User: The target is the RsbT co-antagonist protein RsbRD N-terminal domain-containing protein, from bacteria.

Target sequence: MVSQRLIDLVERSGEELTNRLVKDLLAREETRHLRELRHNRLYAQVYDVYNMLNSWLNSAMTKGKIVEHYVEMGREKYNEGIPLSEVIMTLMLIKRHLWLFAIEKKVFEPERNVENVLELNNRVVFFFDRIIWCVSVGYEGEQKEDTYRA

Starting binder: MSEEEKKKIRKEDRKLLNSLFKYLRKPAKESKNPNALKIVDVISVSFRESIRAVNFDDDDDEEEEEE

Backbone model:
């Protein structure tokens, strides 16, 4: 089953995925402010997204828990001084690196039923769409509170 | 990262995507589902968009895909 092959890949190769993504983020001008974070903090935040995706794909995570988690991530990124555009770009890059890695590791080649690949794609897209919205909500909420405190 | 490095990365990404979708067309042609080839096309668009959305100058690459 293609979804189980992706889950297994992310579980066994999460460090490699995270290392590739962090290297890309630190090299890009579009995410330059992430260079100000401690490396172990950036690594942990990226690794967490891959772990949360895996829990979502395993049906081990509820929608409510995802909302709570990524709204809080949005607040944290505001307080760390990271522009919202860079937070969103990071989430988009996490999905990009996931797909390229899965293709490289031949996750899709054993699949005989292309409907299963479409269904997996839809589930991954849903996860990233949801967390992008949640992060934006948390970020904007924290920004509004900070303005009142000033 | 230089524009030349970005362009090389985009070309390598495109090669991986192209190889995948060539591979998926075989089981789609053999499928009992009459829409299986259209499904491969939908998957292709979704993956390519996910990969291209992070590159602001991606529009320049379309001319090189016509081979």
């Amino acid at each position: 089953m293609v979804s189980q092959r992706l889950i297994d890949l992310v579980e066994r190769s999460g460090e490699e995925l995270t290392n590739r993504l962090v290297k890309d983020l630190l090299a890009r001008e579009e995410t330059r402010h992430l260079r100000e974070l401690r490396h172990n903090r950036l690594y942990a935040q990226v690794y967490d997204v891959y772990n949360m995706l895996n829990s979502w794909l395993n049906s081990a995570m509820t929608k409510g828990k995802i909302v709570e988690h990524y709204v809080e991530m949005g607040r944290e990124k505001y307080n760390e001084g990271i522009p919202l555009s860079e937070v969103i770009m990071t989430l988009m890059l996490i999905k990009r690196h996931l797909w390229l890695f899965a293709i490289e590791k031949k996750v899709f080649e054993p699949e005989r039923n292309v409907e299963n690949v479409l269904e997996l794609n839809n589930r991954v897209v849903f996860f990233f769409d949801r967390i992008i919205w949640c992060v934006s909500v948390g970020y904007e909420g924290e920004q509004k509170e900070d303005t009142y405190r000033a | 990262m230089s524009e030349e490095e970005k362009k090389k990365i985009r070309k390598e990404d495109r090669k991986l995507l192209n190889s995948l979708f060539k591979y998926l067309r075989k089981p789609a042609k053999e499928s009992k589902n009459p829409n299986a080839l259209k499904i491969v096309d939908v998957i292709s668009v979704s993956f390519r968009e996910s990969i291209r959305a992070v590159n602001f100058d991606d529009d320049d690459d379309e001319e090189e895909e016509e081979e």

Expert: All structures and binding effects here are computed estimates that no experiment has tested.

User: What does Y23F do in the binder's first helix?

Expert: It is predicted to be harmless. Tyr23 rests against the target's Glu109 and hydrogen-bonds to its backbone. Phenylalanine keeps the ring contact but lacks the hydroxyl, so that bond seems dispensable. The starting design remains the current lead.

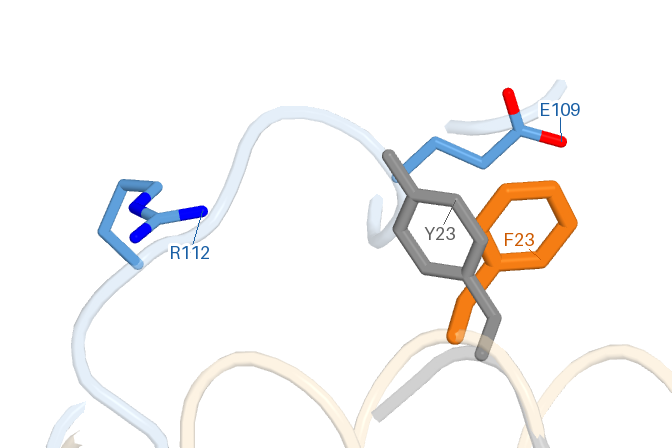
Y23F near the target's Glu109 and Arg112, with the old side chain gray, the new one orange and target residues blue. These views use one predicted model apiece and draw its polar contacts as dashes; the description keeps to bonds found in a majority of the models.

User: What about F47Y with V54Q, in the second helix?

Expert: Predicted affinity falls sharply, and the pair is dropped. Phe47 normally lies against the target's Trp99, Ile103, Phe108 and Asn121, and Val54 against Met89, Met92 and Leu93. Both mutations bring polar groups to largely greasy surfaces, a plausible cost. However, the variant cannot be placed reliably on the target, and neither mutation can be singled out.

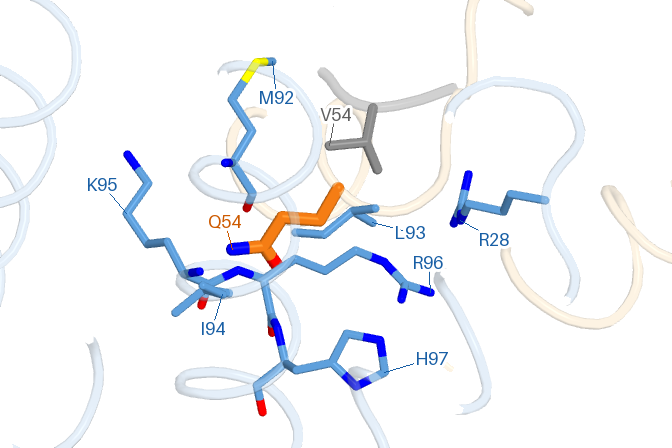
V54Q overlaid on the earlier design's pose, near the target's Met92, Leu93 and Arg96.

User: And F47H alone?

Expert: This mutation is predicted to be harmful, so Phe47 stays. Histidine still touches the target's Trp99 and forms a hydrogen bond to Asn121, but loses Ile103 and Phe108. The new bond probably cannot pay for putting a polar ring in a hydrophobic patch.

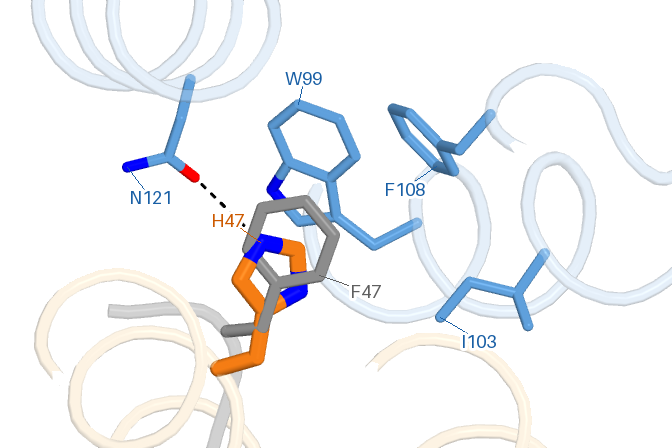
F47H among the target's Trp99, Ile103, Phe108 and Asn121.

User: Does M1Q, at the binder's N-terminus, matter?

Expert: Predicted affinity holds steady. Met1 only grazes the target's Ala27, and glutamine settles against it more fully. This terminal contact appears to count for little, and the mutation is not kept.

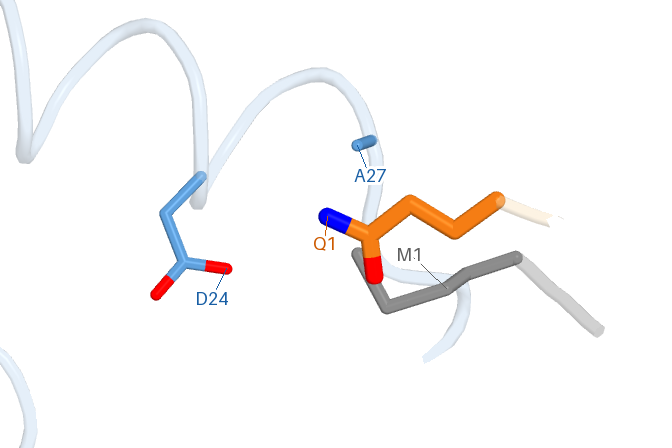
M1Q beside the target's Asp24 and Ala27.

User: How does I51V fare in the second helix?

Expert: Predicted affinity rises, making this the current lead. Ile51 touches the target's Arg96 and Leu100. Valine, one carbon smaller, keeps Leu100 with less steady contact to Arg96. The binder's Leu17 now also reaches Leu100, while its Phe56 leaves the target's Glu30. The shorter side chain may let both helices seat better around Leu100.

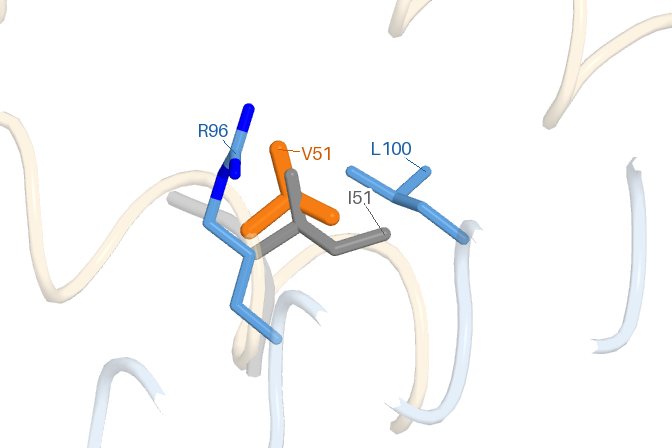
I51V next to the target's Arg96 and Leu100.

User: What happens with D13W in the first helix?

Expert: It is predicted to be very harmful and is discarded. Asp13 forms a salt bridge with the target's Arg96 and leans on Leu100. Tryptophan retains only the Leu100 contact. The binder's Val51 gains a backbone hydrogen bond to Arg96, but that apparently cannot offset the lost charge pair or the added bulk.

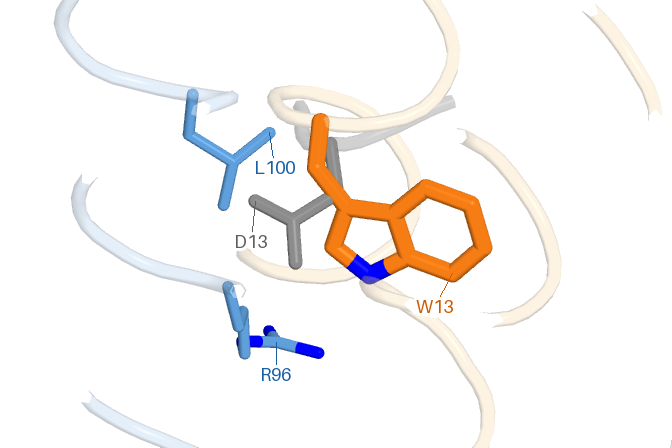
D13W with the target's Arg96 and Leu100.

User: And A28V, further along that helix?

Expert: Predicted affinity falls, so Ala28 stays. Alanine just brushes the target's Val114, whereas valine makes no lasting target contact. Elsewhere, the binder's Leu17 slips off Leu100 and its Val54 off Arg96. A branched side chain, also less suited to a helix, may shift how the binder sits.

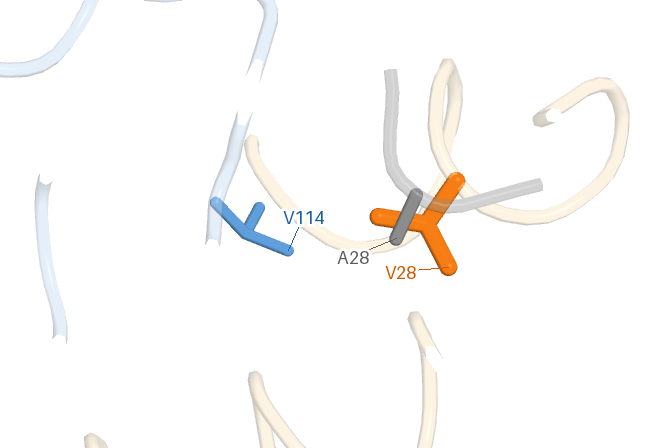
A28V near the target's Val114.

User: What comes of L17A?

Expert: A steep fall in predicted affinity rules it out. Leu17, in the first helix, rests on the target's Leu100, while alanine hardly reaches Leu100 or Ile103. Removing most of the side chain probably leaves a gap in the hydrophobic packing.

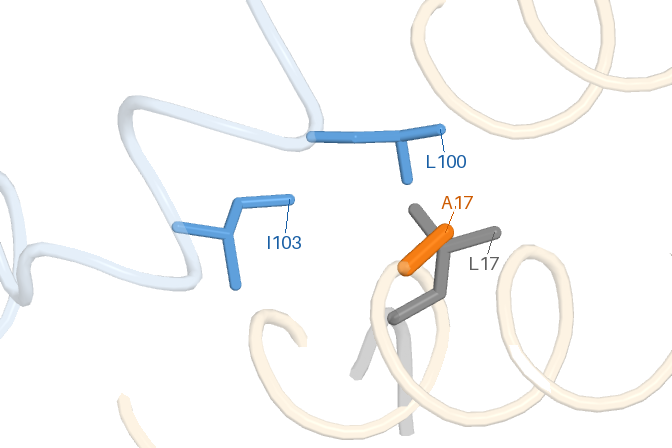
L17A facing the target's Leu100 and Ile103.

User: How about F47M?

Expert: The mutation is predicted to be harmless, though it is not adopted. Methionine keeps the target's Trp99 and Phe108 and gives up Ile103 and Asn121, while the binder's Ser50 gains a hydrogen bond to Lys95. Set beside histidine, this suggests that nonpolar character matters more here than a ring.

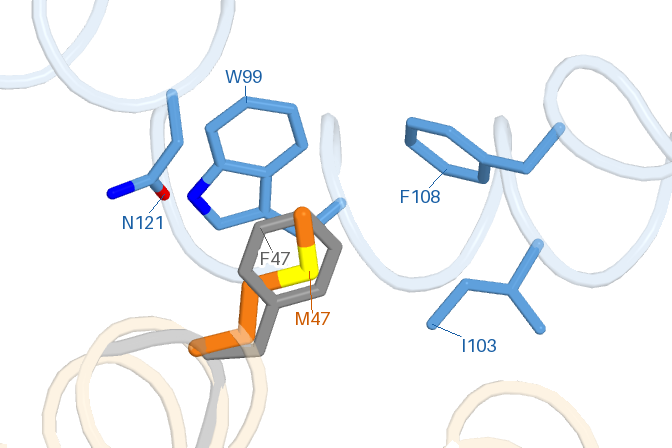
F47M among the target's Trp99, Ile103, Phe108 and Asn121.

User: What if L17F is combined with D57S?

Expert: Together they are predicted to be strongly harmful, and neither is kept. Phe17 reaches the target's Ile103 as well as Leu100, but the binder's Val51 loses Leu100. In the loop after the second helix, Ser57 removes a negative charge that lay near the target's Glu30, which should ease repulsion. Crowding by the ring is therefore a reasonable suspect, though this step does not isolate it.

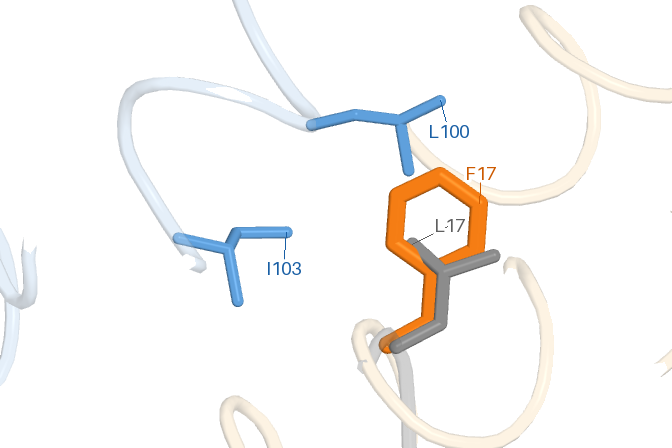
L17F against the target's Leu100 and Ile103.

User: What do K6R and P27V do in the first helix?

Expert: The pair is predicted to be helpful and joins I51V in the current lead. Lys6 has no stable target contact, whereas arginine forms a salt bridge with the target's Glu30, despite lying near the positive Arg28. Val27 keeps proline's contact with Arg112, adds Val114 and restores a backbone NH to the helix.

Elsewhere, the binder's Tyr23 bonds to the backbone of Glu111 and its Ser50 to Lys95, while Leu17 loosens from Leu100 and Phe47 from Ile103. Either mutation, or both, could account for the gain.

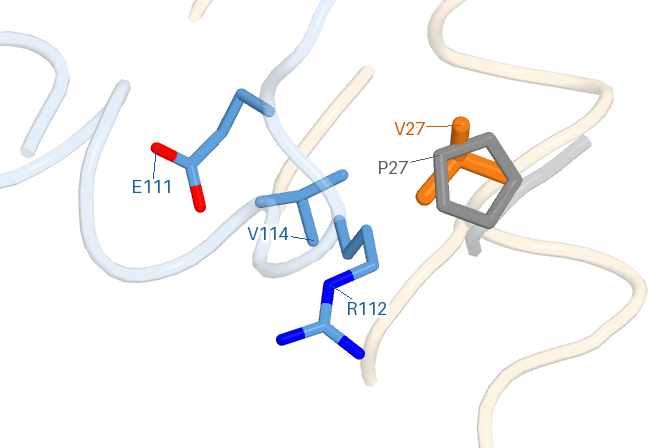
P27V beside the target's Glu111, Arg112 and Val114.

User: And I9E with R52L?

Expert: Predicted affinity is essentially unchanged, and the current lead stands. Ile9, in the first helix, scarcely meets the target's Arg96. Glutamate forms salt bridges with Arg96 and Arg28 but sits near the negative Asp24, and the binder's Ser50 and Val54 lose hydrogen bonds, so gains and losses may cancel. Position 52, in the second helix, has no regular target contact either way.

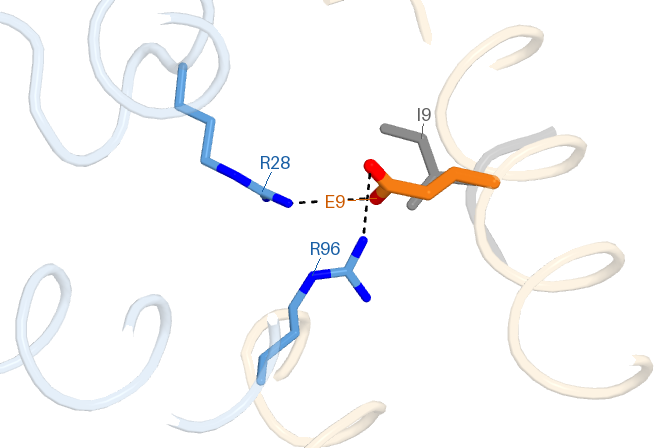
I9E near the target's Arg28 and Arg96.

User: What about E30A in the binder's first helix?

Expert: It is predicted to be neutral and is not carried forward. Neither glutamate nor alanine holds a contact with the target, which fits the lack of effect.

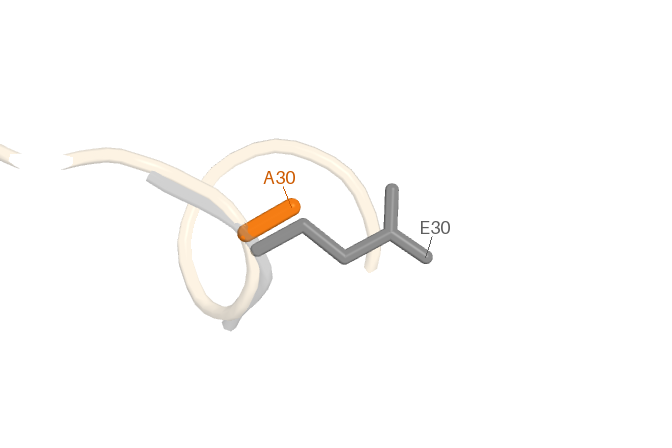
E30A, with no target residue near enough to show.

User: How does I9E do alongside F47M?

Expert: Predicted affinity stays about level, so neither is taken up. Glu9 again pairs with the target's Arg96 while lying close to Asp24. Met47 keeps Trp99 but loses Phe108 and Asn121, and the binder's Leu17 picks up Ile103. As before, a flexible nonpolar side chain seems acceptable at 47.

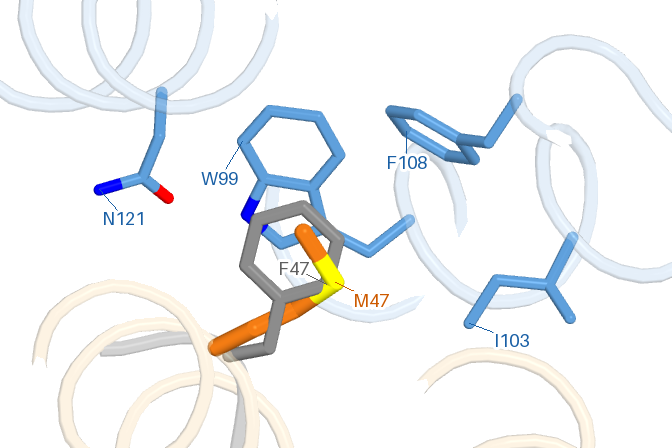
F47M with the target's Trp99, Ile103, Phe108 and Asn121.

User: What is the effect of Y23P with V42E?

Expert: The combination is predicted to be harmless, leaving the current lead in place. Proline gives up Tyr23's packing on the target's Glu109 and its bonds to the backbone of Glu109 and Glu111. In the second helix, Glu42 lies against Leu118, which valine only skims. Proline often disrupts helices, so this tolerance is surprising. Position 23 may contribute little, or the new contact may compensate.

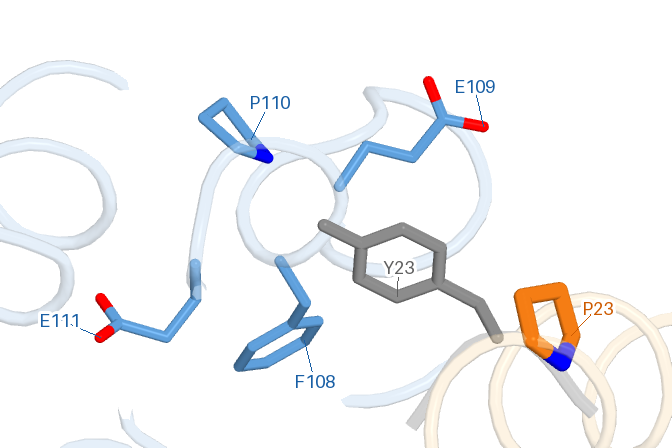
Y23P alongside the target's Phe108, Glu109, Pro110 and Glu111.

User: And D13Q with I43W?

Expert: Predicted affinity falls a long way, and both are set aside. Gln13 keeps the target's Leu100 but loses the salt bridge to Arg96. Trp43, in the second helix, adds Asn121 to isoleucine's contacts with Val117 and Leu118. The binder's Arg6 also loses its bridge to the target's Glu30. The missing charge, the larger ring or both could be responsible.

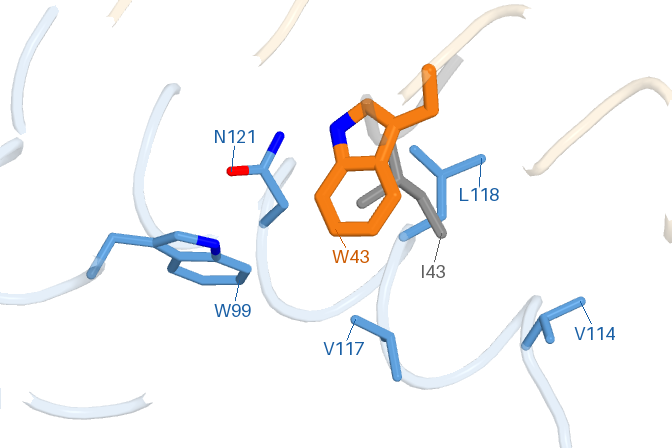
I43W among the target's Trp99, Val114, Val117, Leu118 and Asn121.

User: What about D13Q with F47Y?

Expert: This pair is predicted to be severely harmful and is not kept. Gln13 offers the target's Arg96 a hydrogen bond in place of the salt bridge, and the binder's Arg6 again loses its partner. Tyr47 matches phenylalanine's contacts with Trp99, Phe108 and Asn121, though its hydroxyl may be costly to bury. Each mutation also appears in another poorly scoring pair, so blame remains uncertain.

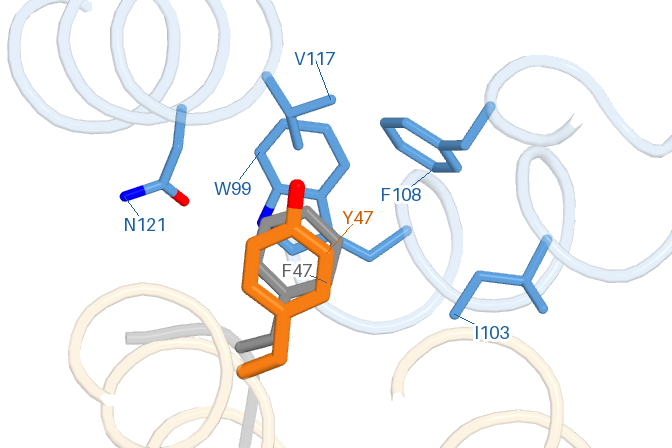
F47Y among the target's Trp99, Ile103, Phe108, Val117 and Asn121.

User: How does Y23F behave in the current lead?

Expert: Predicted affinity barely moves, and tyrosine stays. Phenylalanine still rests on the target's Glu109 but cannot bond to the backbone of Glu109 or Glu111. Water may satisfy those loop groups about as well as the hydroxyl does.

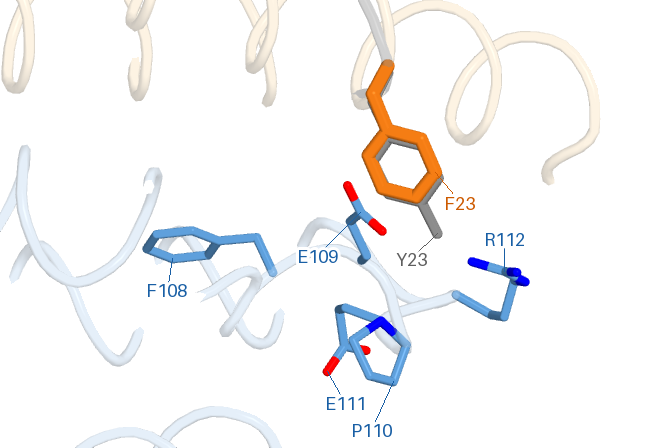
Y23F by the target's Phe108, Glu109, Pro110, Glu111 and Arg112.

User: What does L17N do together with V54I?

Expert: There is a large fall in predicted affinity, so the current lead holds. Asn17, like leucine in this design, only grazes the target's Leu100 and Ile103. Ile54 keeps Met92, Leu93 and Arg96 but loses Met89 and the backbone hydrogen bond to Arg28, and the binder's Val51 loses Arg96 and Leu100. Polarity at 17 or bulk at 54 may disturb the packing, but the two cannot be separated.

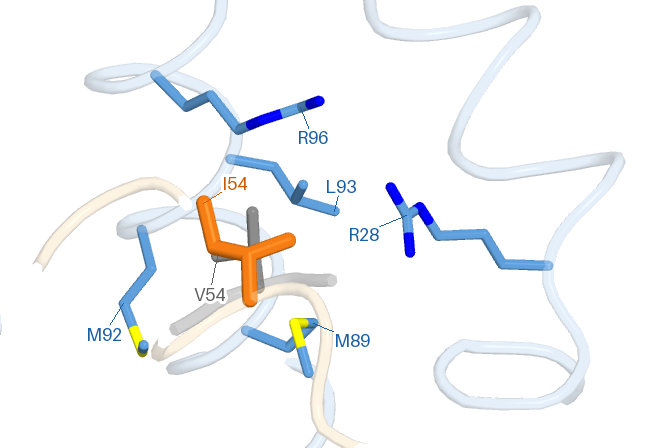
V54I near the target's Arg28, Met89, Met92, Leu93 and Arg96.

User: Which design is best overall?

Expert: The one carrying K6R, P27V and I51V. Its predicted affinity is far above the starting design's, and its interface is modeled with confidence.

Final binder: MSEEERKKIRKEDRKLLNSLFKYLRKVAKESKNPNALKIVDVISVSFRESVRAVNFDDDDDEEEEEE

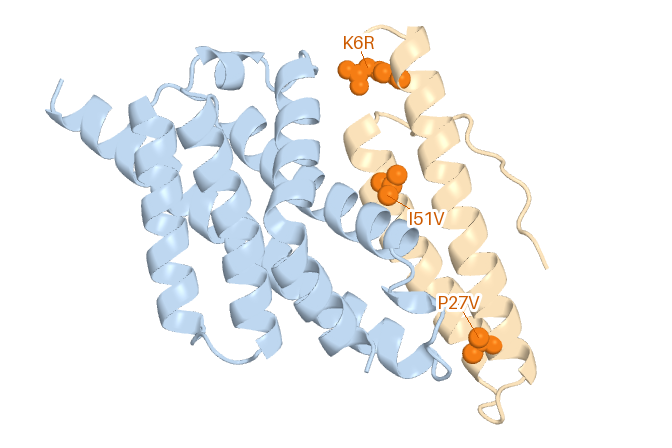
The whole final complex, with the target pale blue, the binder pale orange and side chains that differ from the start as orange spheres.

User: What does this target want from a binder?

Expert: The predictions favor a close-fitting hydrophobic face built from both helices. The binder's Leu16 and Leu20 cover the target's Leu100, Ile103 and Phe108, while Leu24, Ile39, Val40 and Ile43 cover Val114, Val117 and Leu118. Position 47 suits phenylalanine or methionine against Trp99. Valine is favored over isoleucine at 51, and Val54 fits against Met89, Met92 and Leu93. Leucine looks preferable at 17, where every replacement fares badly, although only alanine is tried alone.

Among polar contacts, the predictions most favor Asp13 opposite the target's Arg96, since every variant lacking it falls far behind. Arg6, facing the target's Glu30, and Val27, against Arg112 and Val114, are supported as a pair. Binder positions 1, 9, 23, 30, 42 and 52 appear tolerant, and added salt bridges from position 9 bring no net predicted gain.

The predictions argue against removing the charge at 13, putting a polar side chain at 47 or placing valine at 28. Less certainly, they also discourage extra bulk at 17, 43 and 54.